# Editing a nanobody against a fimbrial protein

The target is a fimbrial protein from Enterobacteriaceae: MRITVFLLTFLSFLSDLWAVDIPINITGTIIIPPCQINNSNPVDVDFGNIRVSELDTKEHIKVVSFPVYCPYHQGEAYVKMTGQSMTGKDNVLATNIDGLGIELYQGGEGTGNHLILGSGSSGYGYEVINALSEKNVERTTFTFTAKIYKAEGVTINSGEFSASALINIVYL

The starting binder is a nanobody (VHH): DVQLVESGGGLVQPGGSLRLSCAASESIASINLIAWYRQGPGEQRELVAVITNDGITDYADSVKGRFTISRDNAKNMVYLLMSNLRPEDTAVYYCNRDSNSPWGQGTQVTVSS

The predicted pose of the binder on its target:
Amino acid sequence: MRITVFLLTFLSFLSDLWAVDIPINITGTIIIPPCQINNSNPVDVDFGNIRVSELDTKEHIKVVSFPVYCPYHQGEAYVKMTGQSMTGKDNVLATNIDGLGIELYQGGEGTGNHLILGSGSSGYGYEVINALSEKNVERTTFTFTAKIYKAEGVTINSGEFSASALINIVYL
Amino acid sequence: DVQLVESGGGLVQPGGSLRLSCAASESIASINLIAWYRQGPGEQRELVAVITNDGITDYADSVKGRFTISRDNAKNMVYLLMSNLRPEDTAVYYCNRDSNSPWGQGTQVTVSS
């Protein structure tokens, strides 16, 4: 019965071909998408011409609003506005003219809530107080107030001024 | 200070059109953004359309392709052209400028079959 033993030995070699499992590794990253700001367009604010004599005697204010689209809108809203701040002023954006800055507030004129510059302790900026027309909705508007700020005791040079900042809005 | 007054609402059949008007008491050239909102019965007020002074527009997904917002600074007017109206567009429509502005009385739009 040499043929029968040879067939049993061959079947044993075939069983060794069955036992290979191939691992499948599945990975990914869960992210919270930020809000889309102004349909991905720059926000431009133009104060026009300001008389040097009026810097101390008149307020120079712009109310700035833009659409936001927040596909994720649960939890608390945070606004991160980053740019060069004036020394000792957490809501005053520096311009290229010494002593001239842009004082920033959340919401429309006269609301008084600072729009604080920077990433804050969270890295996502600061809590939105009243700058959103409605919270926890997919589509709304964001409003801030920009006011010309003149440092005390500084002579302001005439000329074109500019400042810039980056804005991001996210729900956490 | 600036007051916005809505008008142009009415009763219309499905598939019809209306043009809503938002009249400003002062020049709108200084107003960065004007928006249309709507509130259906028992519903929360929702943003419908936005226009900025730089011509940026945004629309609710439910109205894209059917509604067009425009502004005429010379006439101190903002318009909402509503086309192909549906029963779910039935609401009081409001225009407003920013998060802290008071709401007007609105204008009723009714779409009924």

Numbering runs sequentially along each chain, without an antibody scheme. The site centres on target strands carrying Ser65, Phe66, Pro67 and the stretch from Arg139 to Thr143, flanked by loops around Asn39, Gly108 and Asn130. All structures and binding effects here are computed by a prediction model assessing the interface, and none is measured. Each candidate is made from the template, meaning the best design so far.

## CDR contacts on the central strands

The first candidate carries L33I in CDR1, where the binder's Leu33 rests against target Ser65, Phe66 and Thr141. It ranks far lower than the template, and the model finds no reliable binding pose. Isoleucine is similarly hydrophobic but branches closer to the backbone, so shape may matter here.

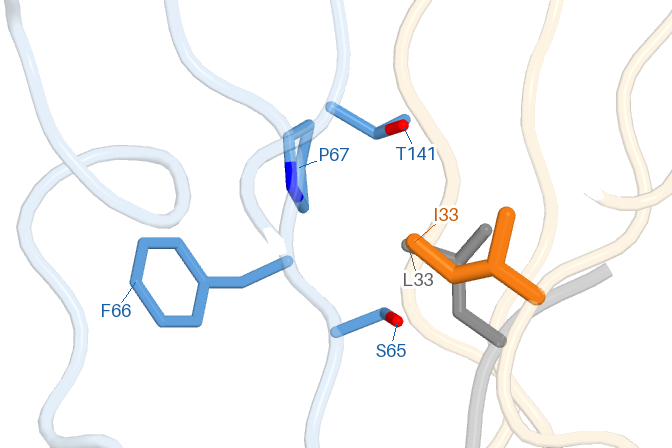
Binder edit L33I, with the old side chain in gray, the new one in orange, and target Ser65, Phe66, Pro67 and Thr141 in blue. Each close-up shows one of several predicted models, with close polar atoms joined by dashes; the discussion ignores those that don't recur across predictions.

L33F replaces the same leucine, offering an aromatic ring to those three target residues. This is predicted to be strongly deleterious. With no dependable pose, we can only infer that extra hydrophobic bulk is not enough for this partly polar patch.

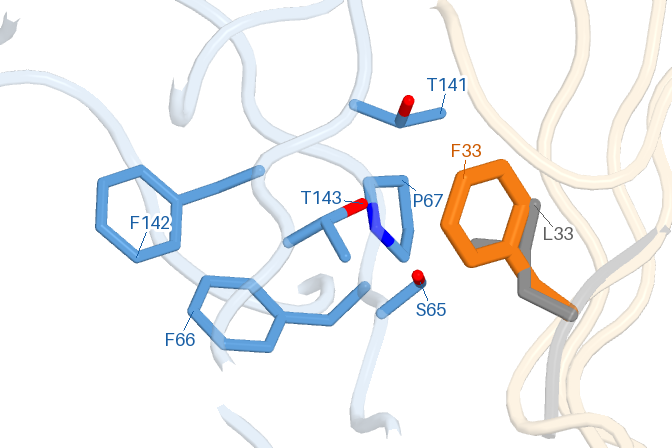
Binder edit L33F beside target Ser65, Phe66, Pro67 and Thr141.

In CDR2, V50M lengthens a valine that touches target Pro67. By the model, the candidate is much less likely to bind, and its placement is uncertain. A compact valine may fit against the proline ring in a way that a long, flexible chain cannot.

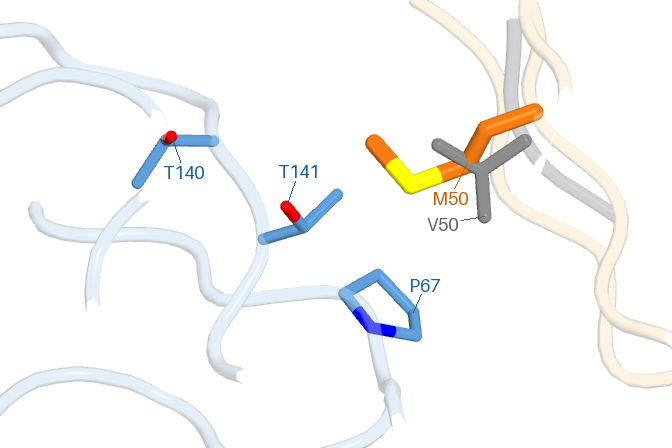
Binder edit V50M near target Pro67, Thr140 and Thr141.

The next candidate pairs D58E with D98Q. Asp58 in CDR2 touches target Pro67 and forms a salt bridge with Arg139, while Asp98 in CDR3 lies against target Thr143. The pair ranks far lower and yields no trustworthy complex. Both side chains grow longer and one loses its charge, so either edit could be responsible.

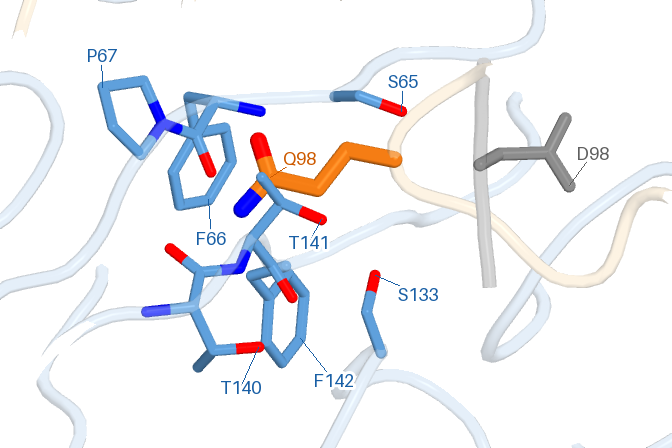
Binder edit D98Q with target Ser65, Phe66, Ser133 and Thr141.

## The flanking loops and the strands between them

I56Y changes a CDR2 isoleucine that sits against target Asn38, Asn39 and Asn41. The candidate ranks higher and becomes the template. Tyr56 hydrogen-bonds to target Asn39, which plausibly suits this amide-rich loop better than pressing a hydrocarbon against it. Elsewhere, framework Tyr37 gains hydrogen bonds to target Ser133 and Thr141, so part of the benefit may be indirect. In exchange, binder Leu33 loses contact with Thr141, binder Asp58 leaves Pro67, and binder Thr57 loses its backbone hydrogen bond to Asn39.

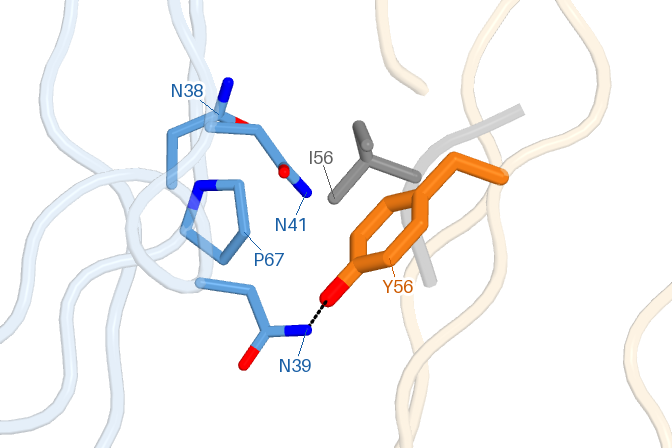
Binder edit I56Y beside target Asn38, Asn39, Asn41 and Pro67.

With Tyr56 in place, L33R comes together with N100G. Leu33 now touches target Ser65 and Phe66. Asn100 in CDR3 nestles against target Gly107 and Thr111 and hydrogen-bonds to Asn130 and the Gly108 backbone. The predicted effect is severely deleterious, with no credible pose. Glycine removes the amide that engages those loops, and arginine brings a charge to an uncharged patch. Either could account for the drop.

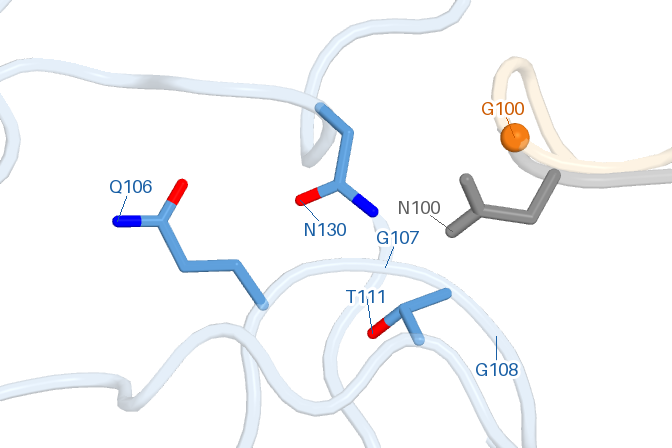
Binder edit N100G among target Gly107, Gly108, Thr111 and Asn130.

L33F and A35K both alter CDR1, where Leu33 meets target Ser65 and Phe66 and Ala35 only grazes target Thr141. This candidate ranks far lower, and the model cannot settle on a pose. Phenylalanine already fared poorly alone, so the result says little about lysine, although a long charged chain may be hard to fit in place of a methyl group.

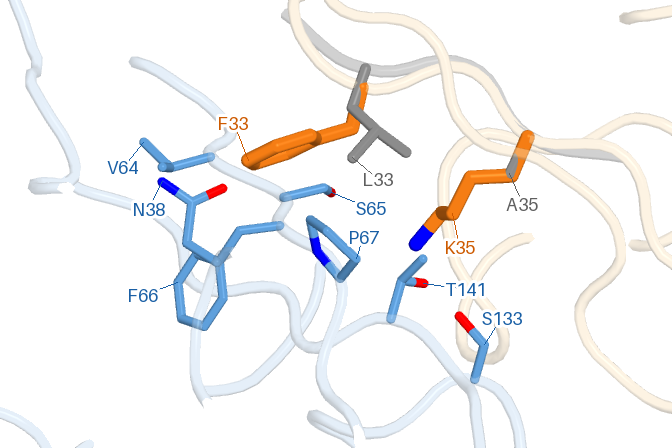
Binder edits L33F and A35K near target Ser65, Phe66, Pro67 and Thr141.

Next, D58E is combined with D98Y. In this template the binder's Asp58 has no consistent partner, while its Asp98 lies against target Val63 and Thr143. The model makes binding far less likely and gives no reliable geometry. Tyrosine might crowd the strands, but D58E, common to both candidates that edit these aspartates, could equally be the cause.

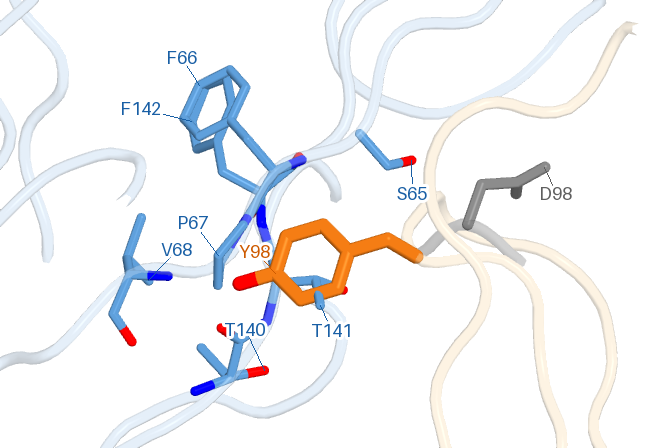
Binder edit D98Y with target Ser65, Phe66, Pro67 and Thr141.

V50K puts lysine in place of the binder valine that still touches target Pro67. It ranks far lower, again without a convincing complex. Since neutral methionine also fared poorly, length or the loss of valine's branched shape is a simpler explanation than charge alone.

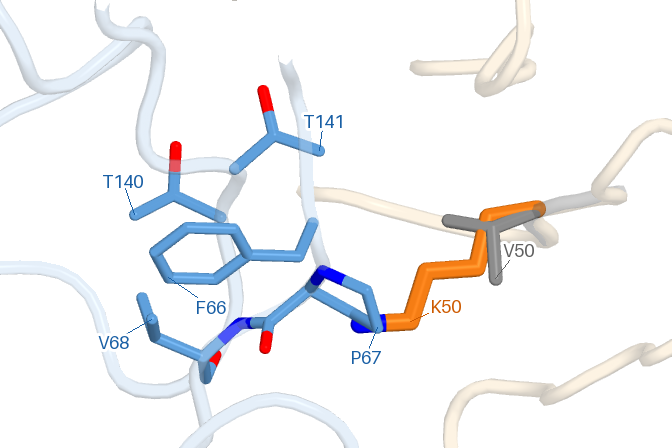
Binder edit V50K near target Phe66, Pro67, Thr140 and Thr141.

## CDR1 and CDR2 around target Pro67

Another candidate combines L33Y with T57L. Leu33 contacts target Ser65 and Phe66, and Thr57 in CDR2 has no persistent contact. Together the edits are predicted to be beneficial, and both enter the template.

Tyr33 keeps leucine's contacts, reaches target Pro67 and hydrogen-bonds to Thr141, while Leu57 has no steady partner. The binder's Leu47 and Tyr56 also pick up Pro67. On the other hand, binder Asn32 loses its contacts with Val64 and the Ser65 backbone, Leu47 leaves Thr141, and framework Glu46 approaches the like-charged target Glu138. The contrast with phenylalanine suggests that tyrosine's hydroxyl helps anchor the ring, but no candidate separates L33Y from T57L.

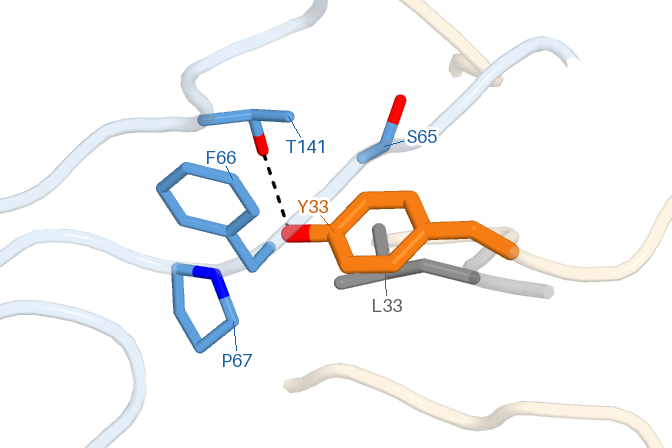
Binder edit L33Y beside target Ser65, Phe66, Pro67 and Thr141.

## CDR3 and the neighbouring binder loops

Y56V and S99A are made together. Tyr56 hydrogen-bonds to target Asn39 and touches Pro67. Ser99 in CDR3 lies against target Ala131 and Leu132, hydrogen-bonds to the Asn130 backbone, and uses its own backbone to bond to Thr143. By the model, this candidate is more likely to bind, and it becomes the template.

Ala99 keeps the packing and the bond to Thr143, suggesting that serine's hydroxyl is dispensable. Val56 makes no lasting contact, but binder Leu57 now meets Pro67, binder Asp58 regains its salt bridge to Arg139, and framework Ala60 touches that arginine too. The binder's Tyr33, Asn100 and Trp103 lose packing against Pro67, Gly108 and Ser133, respectively. A smaller residue at 56 may let CDR2 settle toward Arg139, though neither edit can be credited alone.

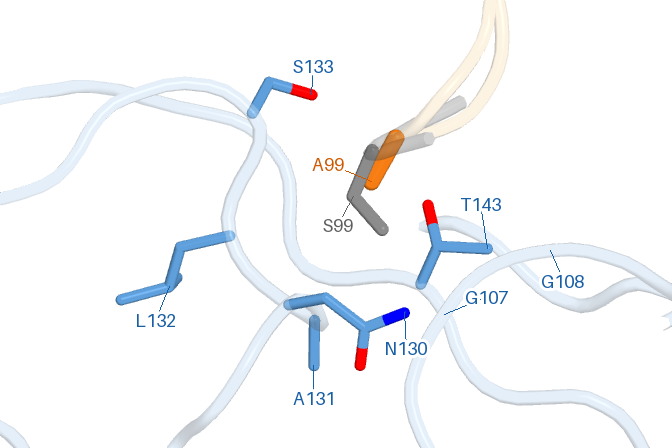
Binder edit S99A among target Asn130, Ala131, Leu132 and Thr143.

D98N removes the charge from a binder aspartate that now touches target Val63 and Thr143 and hydrogen-bonds to Ser65. The edit is predicted to be neutral, so the template keeps Asp98. Asn98 makes the same contacts, which suggests that size and hydrogen bonding matter more here than charge.

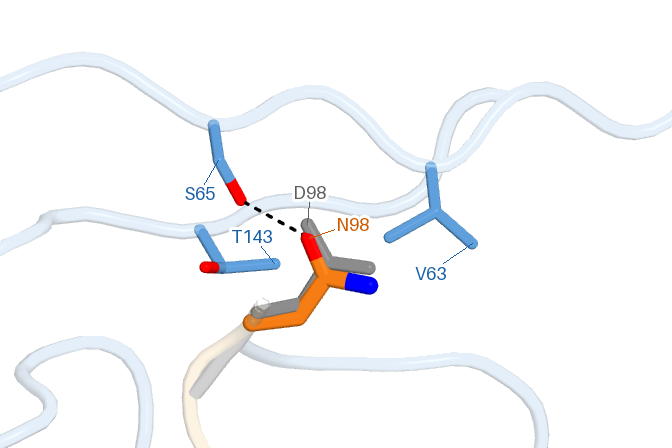
Binder edit D98N beside target Val63, Ser65 and Thr143.

Y33W is paired with N100Q. Tyr33 lies on target Ser65 and Phe66 and bonds to Thr141, while Asn100 touches target Thr111 and bonds to Gly108 and Asn130. The candidate ranks far lower and cannot be placed with confidence. Tryptophan is bulkier and lacks the hydroxyl, and glutamine pushes the amide farther out, so either may disrupt closely spaced hydrogen bonds.

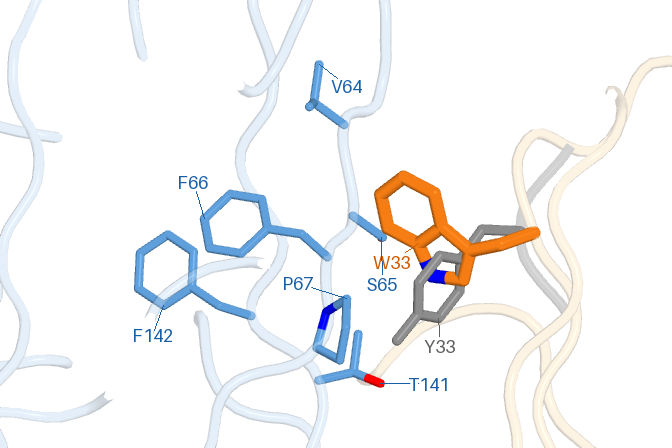
Binder edit Y33W with target Ser65, Phe66, Pro67 and Thr141.

D58E now accompanies N100I. Asp58 hydrogen-bonds to target Asn39, touches Pro67 and pairs with Arg139, and Asn100 holds the target's Gly108 and Asn130 loops. The combination is predicted to be strongly deleterious, leaving no dependable pose. Isoleucine cannot make side-chain hydrogen bonds, and glutamate may overreach its partners, but their effects cannot be separated.

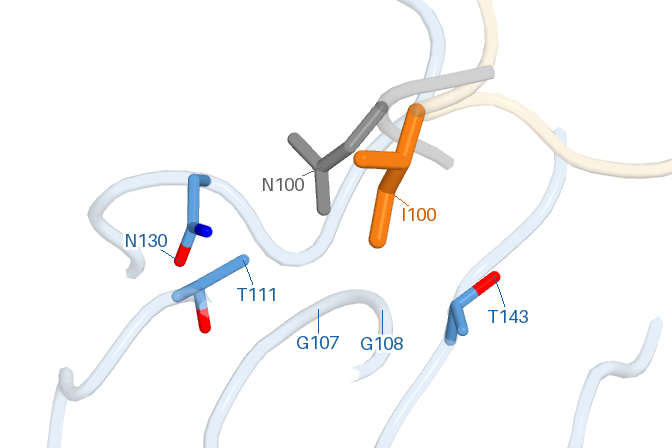
Binder edit N100I among target Gly107, Gly108, Thr111 and Asn130.

Y33H and R97N replace the tyrosine on target Ser65, Phe66 and Thr141 and a CDR3 arginine that only brushes Thr141. By the model, binding is much less likely. The pose shifts: His33 hydrogen-bonds to target Ser65 and Ser133 but loses Phe66 and the bond to Thr141, and Asn97 has no stable contact. Binder Asn32 gains contacts with Val63 and Ser65, while framework Tyr37 and Gln44 lose their bonds to target Thr141 and Lys135. The new contacts apparently do not repay those losses, whichever edit drives the shift.

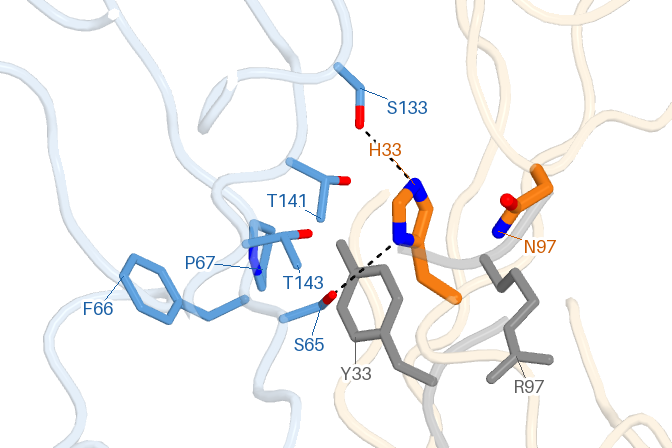
Binder edits Y33H and R97N near target Ser65, Phe66, Ser133 and Thr141.

## The interface as a whole

The best design carries L33Y, I56V (by way of tyrosine), T57L and S99A. It ranks far higher than the start and has a confidently predicted interface.

Its sequence is: DVQLVESGGGLVQPGGSLRLSCAASESIASINYIAWYRQGPGEQRELVAVITNDGVLDYADSVKGRFTISRDNAKNMVYLLMSNLRPEDTAVYYCNRDANSPWGQGTQVTVSS

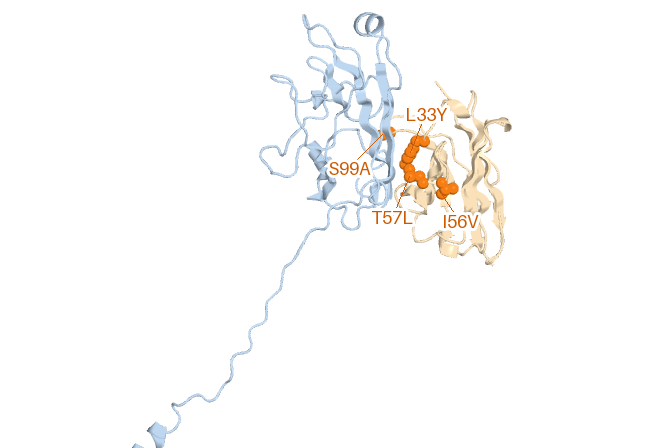
The final complex, with the target in pale blue, the binder in pale orange and side chains that differ from the start as orange spheres.

On the central strands, the predictions favor tyrosine at binder position 33, packing against target Ser65 and Phe66 and bonding to Thr141, along with a compact valine at 50. In CDR2 they favor Leu57 on target Pro67 and Asp58 between target Asn39 and Arg139, while position 56 need not make contact. In CDR3 they favor a short polar residue at 98 (aspartate or asparagine), a small one at 99, and asparagine at 100 to bridge the target's Gly108 and Asn130 loops.

The framework also carries much of the modelled interface. Tyr37 bonds to target Thr141, Gln44 and Arg45 engage the target loop around Glu134, and Leu47 and Asp61 hold target Arg139.

The predictions disfavor isoleucine or phenylalanine at 33 and long side chains at 50. Every candidate with glutamate at 58, a larger residue at 98, a replacement for Asn100, or arginine, tryptophan or histidine at 33 also ranks far lower. Those edits appear only in pairs, so the case against each is less certain.